# Fitting a minibinder to a Streptosporangiales acetyltransferase

This site on an acetyltransferase from Streptosporangiales poses a problem of mixed chemistry. A helix presents small alanines among charged side chains, while nearby loops combine arginines with prolines and other nonpolar groups. A binder has to cover the greasy patches without burying a charge that has no partner.

Target sequence: MSPSPDVVVGAGDLAARYHAEIRHLYDEVFLRPPFLFQDGAAEAHEAELLRLRADATFTVAVGSAGARIAGFAYGHRLPVDHRWWGRFPTPLDEELTREWEGRTFAVVDLAVRPGLRRRGWATRLLGALLASRDEERAVLSVQPDATAAHALYLRTGWRLVGRKGPIPGTVPPYWDIYLRELPPPRR

Starting binder, 64 residues: DDDDKIEVLEIEDSPNNPNRVIIFLYYDGYFYVLVAPKEFRDLTEEEIYEKSFNGAYYFVILIR

Predicted starting complex, target first:
Amino acid sequence: MSPSPDVVVGAGDLAARYHAEIRHLYDEVFLRPPFLFQDGAAEAHEAELLRLRADATFTVAVGSAGARIAGFAYGHRLPVDHRWWGRFPTPLDEELTREWEGRTFAVVDLAVRPGLRRRGWATRLLGALLASRDEERAVLSVQPDATAAHALYLRTGWRLVGRKGPIPGTVPPYWDIYLRELPPPRR
Amino acid sequence: DDDDKIEVLEIEDSPNNPNRVIIFLYYDGYFYVLVAPKEFRDLTEEEIYEKSFNGAYYFVILIR
Repeated sequence: MSPSPDVVVGAGDLAARYHAEIRHLYDEVFLRPPFLFQDGAAEAHEAELLRLRADATFTVAVGSAGARIAGFAYGHRLPVDHRWWGRFPTPLDEELTREWEGRTFAVVDLAVRPGLRRRGWATRLLGALLASRDEERAVLSVQPDATAAHALYLRTGWRLVGRKGPIPGTVPPYWDIYLRELPPPRR
Repeated sequence: DDDDKIEVLEIEDSPNNPNRVIIFLYYDGYFYVLVAPKEFRDLTEEEIYEKSFNGAYYFVILIR
């Protein structure tokens, strides 16, 4: 299924073309309430984005509204040896947490320009991003106090798996985990 | 000991602050991005662990 005309999906080269706009919007969205963040978060995001752009499994969706981006969503394939499912206080079912190559896509960041929220951009960006992927499911983590993000995920087919943490060194130390099953890829 | 050991994967200069470095590290199943004073480049992995995870003034951000 093709994305809408105002949403483009691509890999690291697309993210490179939009790098400065993604960086600016990230800071505008995440370095303010309701999100918690540490000093140095902008520099860390720059470094992380450069590494994500080089990841062969990286995918980004970029939405445009006129001459500026309206938002972005990106992620990568969850590495099989990543302990992403660690640190849940109550053990999860092994059938849920078992990983193999190609099982899970991790949505890393989703942001929409504050003045353009509640106009369907986040839904279209997530939809376009995930439609490009052939994994069986997608996961994401979200800060407990990001109420608008929780509401979005619940109304767009994500289910809350649980809260993991405390994770050493992170702010906040606890993160809410959502999962969405993806339709089988078309041939 | 070894259970508290970090693994430093890469150290890069901060693109926006010449007095800082970006340290990519692995600890306890997670990848971290640590933004730290440039002097951290000269530290051992044990020293980085003590100043980041046991210290009050350095920041660690979970990478996904």

All structures and binding effects here come from computer models and are not experimental results. Each mutant is made from the running best and compared with it. Changes are always in the binder, and residues of the target are marked as such.

## The binder's sheet and the target's helix

What happens with R20L, V33F and F53Y together? R20 forms salt bridges with target D39 and E43, V33 rests on target A44, and F53 lies against target P168 and G169.

Prediction: A loss, with no reliable bound arrangement. Leucine cannot form salt bridges, and phenylalanine may crowd the helix, but the effects cannot be separated.

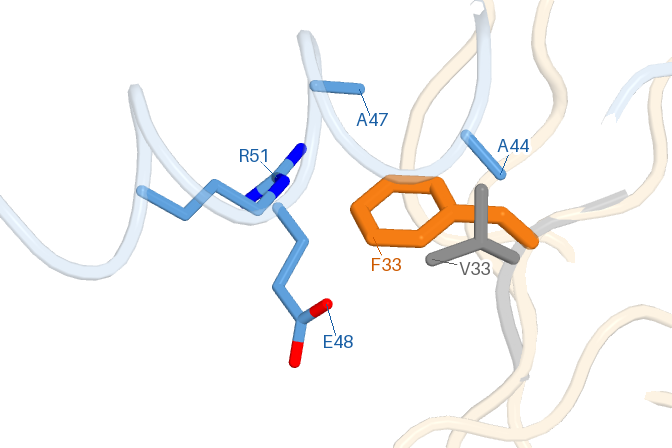
V33F near target A44, A47, E48 and R51, with the old side chain gray, the new one orange and target residues blue. These views use one predicted model apiece and draw its polar contacts as dashes; some don't hold up in repeat predictions, and the text doesn't count them.

How do E10N, R20E and V35I fare? E10 pairs with target R51, R20 pairs with target D39 and E43, and V35 sits against target G40, E43 and A44.

Prediction: Another loss, and the model cannot place the binder with confidence. Asparagine removes a charge beside target R51, while E20 would probably repel the acids that arginine attracts.

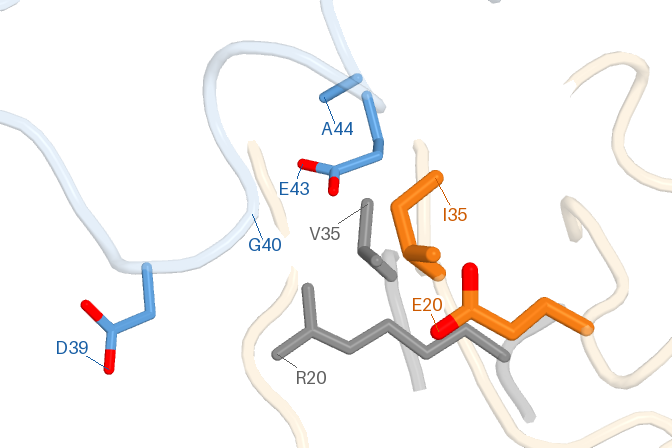
V35I and R20E with target D39, G40, E43 and A44.

What about E10K, V33R and V60M? E10 pairs with target R51 and V33 touches target A44. V60 lies on target G169, and its backbone hydrogen-bonds to target Q38.

Prediction: The result is a loss, again without a dependable complex. Both new positive charges could repel target R51. The starting design remains the running best.

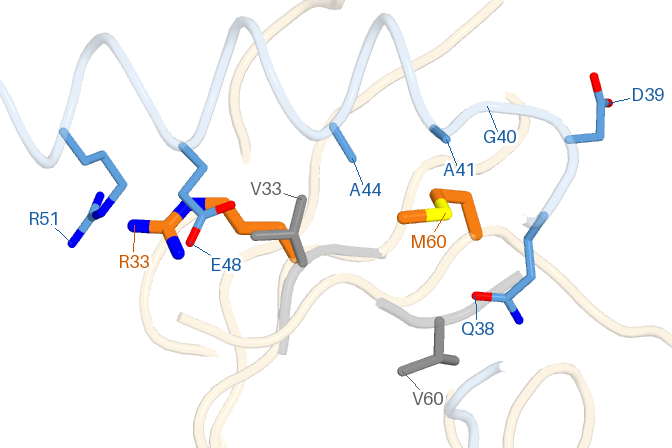
V60M and V33R near target Q38, A44 and R51, with the mutant laid onto the earlier design's pose.

## The binder's tail and the flanking loops

What follows from P15A, N16S and V60F? P15 touches target E46, N16 has no lasting contact, and V60 meets target Q38 and G169.

Prediction: A gain, and all three changes carry forward. F60 spreads over target Q38, G40, A41 and A44, while A15 makes no stable contact and S16 only grazes target E43. A broad ring plausibly suits a surface left open by glycine and alanine, though its contribution is not isolated.

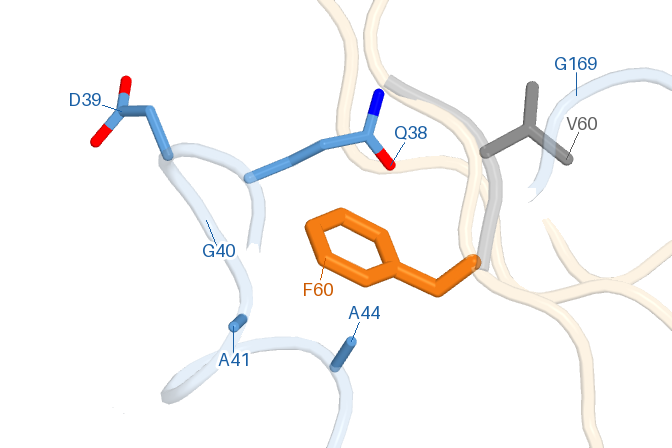
V60F among target Q38, G40, A41, A44 and G169.

How does the binder respond to V33I, Y58K and L62R? In the running best, V33 touches target A44, Y58 touches target D39, and L62 touches target E48.

Prediction: These changes bring a gain and are all kept. I33 covers target A44 and E48, and K58 lies against target V171. R62 packs against target E48 and V108 and forms salt bridges with target E48 and D109. F59 also gains a hydrogen bond between its backbone and that of target G169. Giving the acids a positive partner may help, as may the fuller packing.

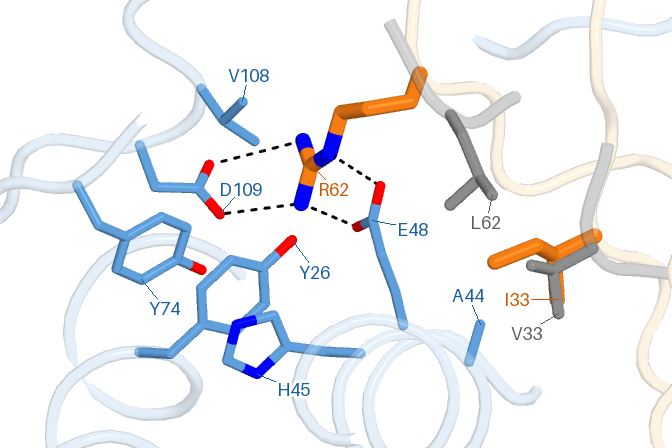
L62R and V33I with target A44, E48, V108 and D109.

Where do R20K, I33R and F59Y lead? R20 bridges target D39 and E43, and I33 covers target A44 and E48. F59 packs against target G169 and uses its backbone to hydrogen-bond with that residue and target Q38.

Prediction: To a large loss, with no trustworthy placement. Lysine keeps the charge but lacks arginine's forked hydrogen-bonding tip, and R33 puts a charge where a nonpolar group covers an alanine. Either could contribute, as could tyrosine's added hydroxyl.

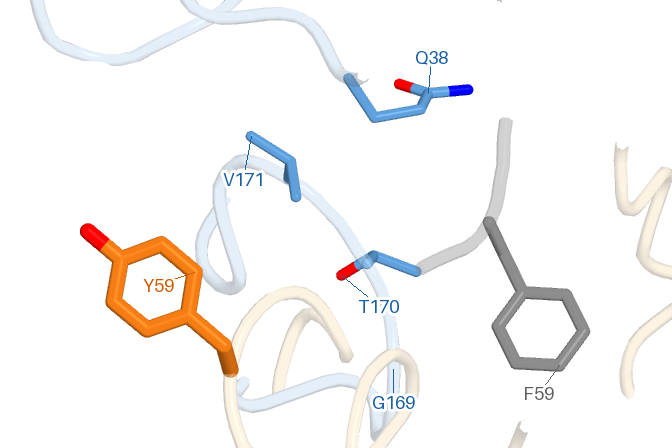
F59Y near target Q38, G169, T170 and V171, with the mutant laid onto the earlier design's pose.

What is the effect of N17D, F24L and K58N? N17 brushes target E43, F24 lies on target A47 and R51, and K58 rests on target V171.

Prediction: A large loss. D17 still brushes target E43, now acid against acid. L24 keeps only target R51, and N58 leaves target V171 to graze target Q38 and D39. The backbone bond from F59 to target G169 also goes. Shorter side chains at 24 and 58 probably cover less nonpolar surface.

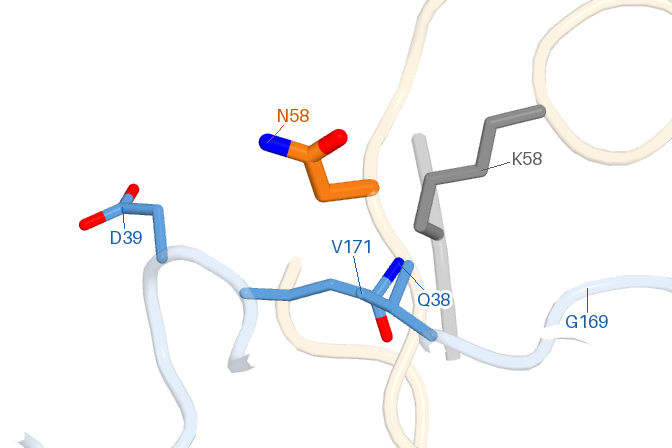
K58N with target Q38, D39, G169 and V171.

## The sheet face and its edges

What comes of F24W and V35M? F24 contacts target A47 and R51, and V35 contacts target G40, E43 and A44.

Prediction: The loss is large, although both new residues keep the same partners. Farther away, D28 loses its salt bridge to target R83, and Y30 stops packing on target H82 and R83. Extra bulk may shift the sheet, but the local contacts do not explain the result.

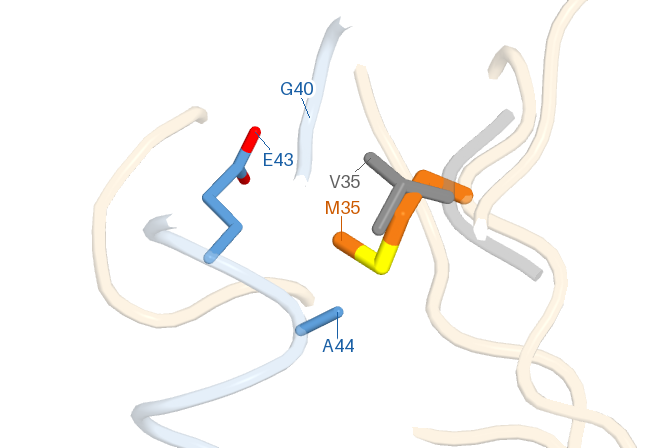
V35M against target G40, E43 and A44.

How do D28W, I33V and F53E compare with the running best? D28 forms salt bridges with target R83 and R87, I33 covers target A44 and E48, and F53 covers target P168 and G169.

Prediction: They amount to a loss. W28 packs against target R87, I167 and P168 but cannot form salt bridges. V33 retains only target A44, and E53 has no persistent partner. The tryptophan's new packing apparently does not repay what the mutant gives up.

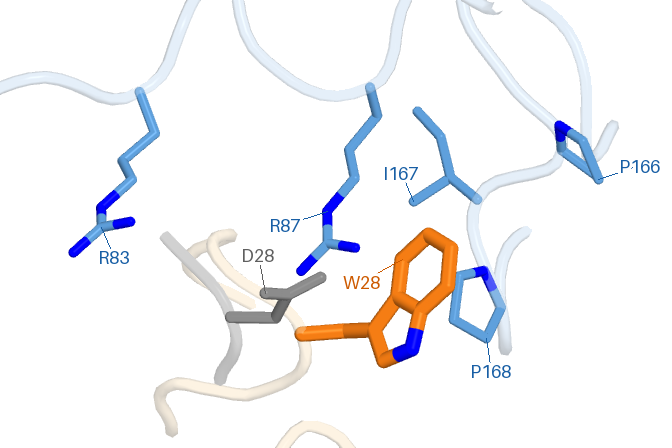
D28W beside target R83, R87, I167 and P168.

What do V35H, F59D and I63M do? V35 sits on target G40, E43 and A44, and F59 engages target Q38 and G169. I63 nestles among target W84, S141, K164, I167 and W175.

Prediction: A large loss, leaving the bound arrangement uncertain. Histidine and aspartate bring polar groups to places held by nonpolar ones, which may be costly. The part played by M63 is unknown.

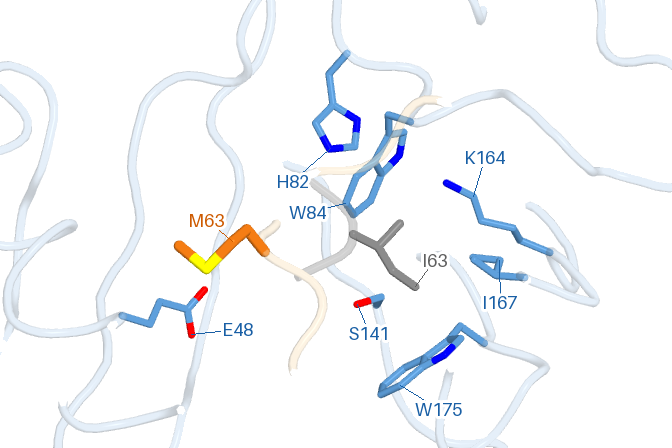
I63M near target W84, S141, K164, I167 and W175, with the mutant laid onto the earlier design's pose.

What results from Y27W and I33L? Y27 has no stable contact in the running best, and I33 touches target A44 and E48.

Prediction: This pair gives a large loss. W27 reaches target P168 and L33 keeps isoleucine's partners, so the contacts offer no explanation. Isoleucine branches closer to the backbone and generally favors strands more than leucine does, which could matter here.

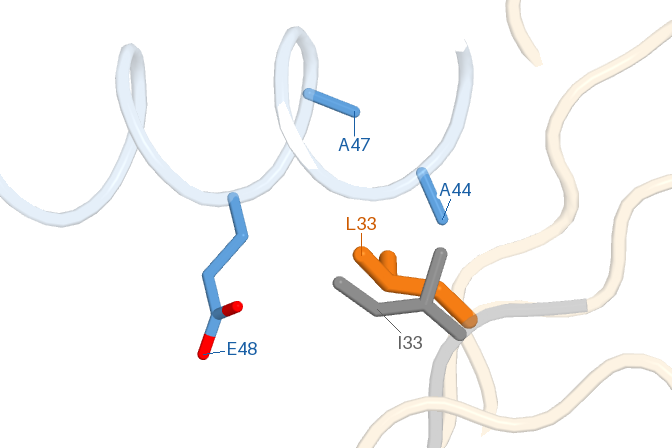
I33L with target A44, A47 and E48.

## Along the target's glycine loop and into the cleft

What happens with Y26E and F59M? Binder Y26 makes no lasting contact. F59 lies on target G169, with hydrogen bonds from its backbone to target Q38 and G169.

Prediction: A gain, so this mutant becomes the running best. E26 also stays clear of the target. M59 keeps the packing and backbone bond at target G169 but loses the bond to target Q38. Nearby, Y27 reaches target P168, I33 adds target A47, and I61 meets target I167. Flexible methionine may let the tail settle better, though an indirect effect of E26 is also possible.

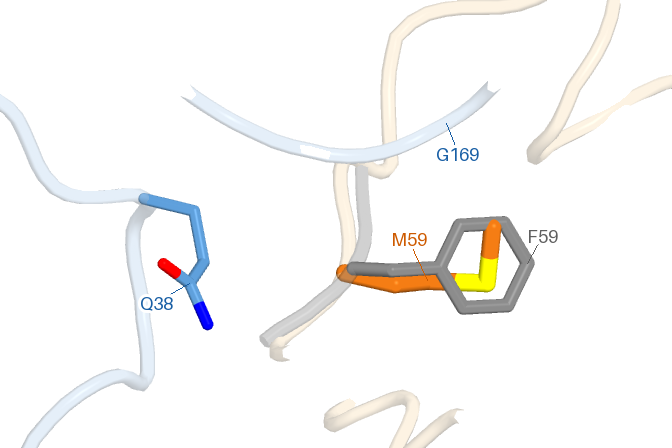
F59M beside target Q38 and G169.

How do E39D, M59F and R64S turn out? Binder E39 has no steady partner, and M59 lies along target G169. R64 forms a salt bridge with target D109, packs on target W175 and hydrogen-bonds through its backbone to target S141.

Prediction: A large loss, even though F59 restores the bond to target Q38. Binder D39 remains out of contact. S64 touches target W84 and makes a backbone hydrogen bond to target H82, replacing arginine's contacts. Losing the salt bridge is a plausible cost, and the return to phenylalanine may add to it.

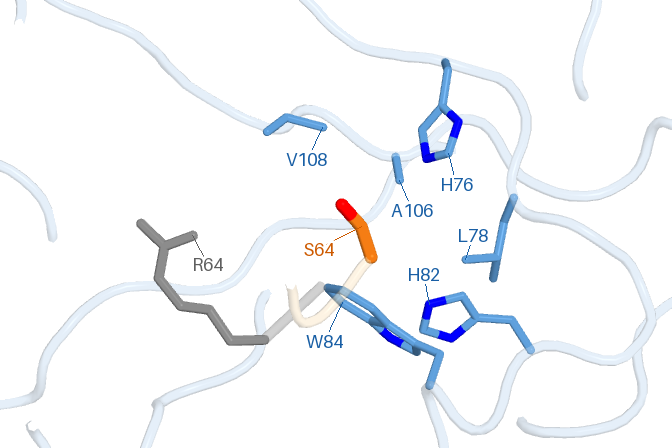
R64S near target H76, H82, W84 and V108, with the old binder laid onto the new pose.

What about Y32W with F60M? Y32 hydrogen-bonds to the backbone of target P168, and F60 now covers target A44, H45 and E48.

Prediction: Together they cause a large loss. W32 touches target T170 but lacks the hydrogen bond, and M60 keeps only target A44. Y27 and F53 both leave target P168. Tyrosine's hydroxyl and phenylalanine's flat ring each seem to do a job that the replacement cannot.

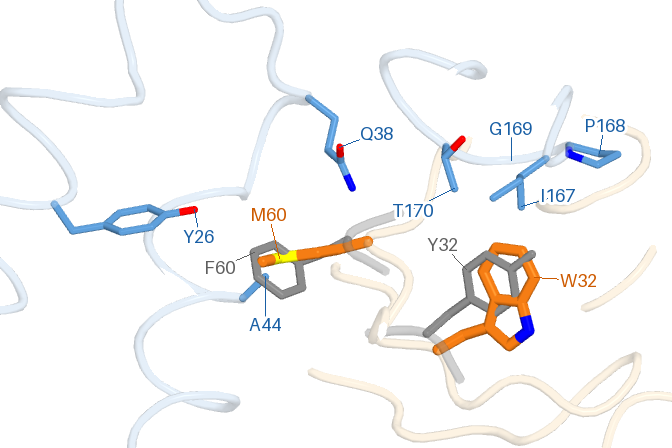
F60M and Y32W with target A44, I167, P168, G169 and T170.

Where do I22A, K58V and I63V take the design? I22 skims target E43 and A47, K58 touches target V171, and I63 now packs among target H76, P79 and H82.

Prediction: A large loss follows. A22 only skims target A47, V58 grazes target Q38, and V63 moves to target I167 and T170. The E12 salt bridge to target R51 and the S14 hydrogen bond to target E43 also disappear. Shortening these side chains may loosen the fit across the interface.

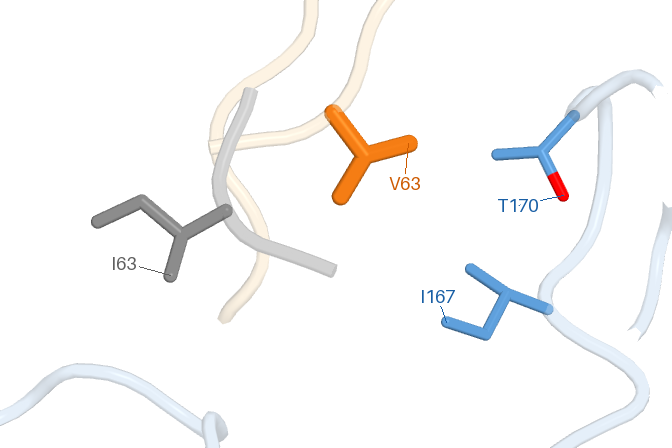
I63V with target I167 and T170, with the old binder laid onto the new pose.

How does the tail respond to I61L, I63F and R64S? I61 rests on target I167 and T170, and I63 on target H76, P79 and H82. R64 engages target D109, S141 and W175.

Prediction: With a loss. L61 keeps its partners, while F63 holds target H76 and H82 but not P79. S64 retains the backbone bond to target S141 and loses target D109 and W175. Both mutants carrying R64S lose, suggesting a role for arginine's reach and charge, although neither tests it alone.

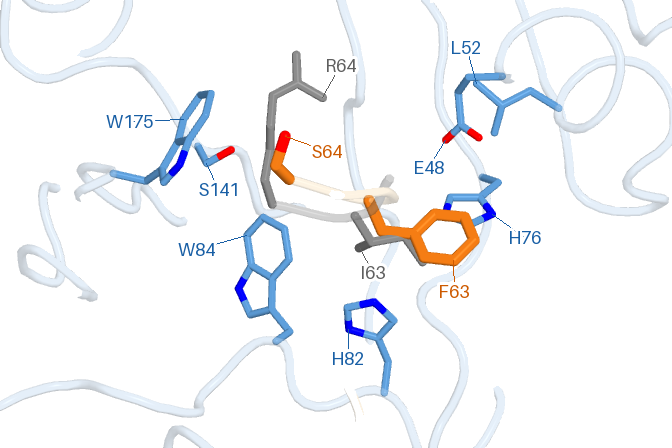
I63F and R64S among target H76, H82, W84, S141 and W175.

What is expected of F24L, I33L and R62V? F24 packs on target R51, I33 covers target A44, A47 and E48, and R62 both packs and pairs with target E48.

Prediction: The mutant shows a large loss. L24 and L33 keep their partners, but V62 only brushes target E48 and H82, and F60 slips off target E48. Leaving that glutamate without its salt bridge is a likely cost. Both leucine changes also appear in earlier losses, so they may share responsibility.

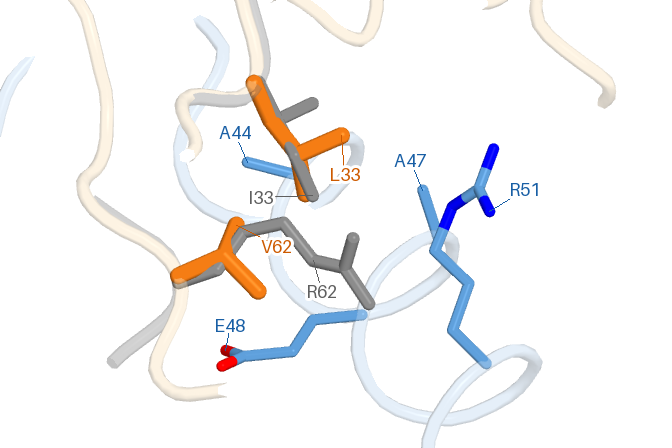
I33L and R62V with target A44, A47, E48 and R51.

## What this target asks of a binder

The best design overall is the mutant that adds Y26E and F59M to P15A, N16S, V60F, V33I, Y58K and L62R. It shows a large predicted gain over the start, and its interface is modelled with confidence.

Its sequence: DDDDKIEVLEIEDSASNPNRVIIFLEYDGYFYILVAPKEFRDLTEEEIYEKSFNGAYKMFIRIR

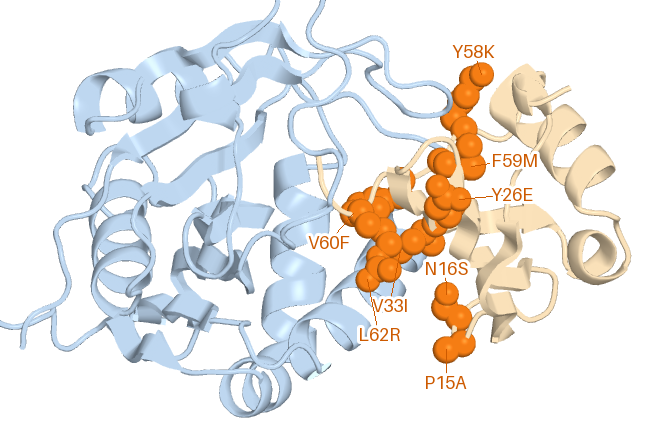
The whole final complex, with the target pale blue, the binder pale orange and side chains that differ from the start as orange spheres.

Every mutant combines changes, so preferences at single positions are inferences. The predictions favor matched charges: binder E10 and E12 for target R51, D28 for target R83 and R87, and arginines at 20, 62 and 64 for target D39/E43, E48 and D109, respectively.

Against the target's helix, they favor branched, nonpolar I33 and V35, with phenylalanine rings at 24 and 60. Along target residues 167 to 171, they favor Y32's hydroxyl, packing from Y27, F53 and I61, a long side chain such as K58, and flexible M59 with its backbone hydrogen bond. I63 suits the patch around target H76, P79 and H82, while Y30 lies against target R83 and R87.

The predictions argue against removing or reversing paired charges, enlarging V35, putting a charge at 33, 53 or 59, and shortening the tail's side chains at 58, 62, 63 or 64. Even swaps that keep the same neighbors, such as I33L, appear in predicted losses, so side-chain shape deserves as much attention as chemical class.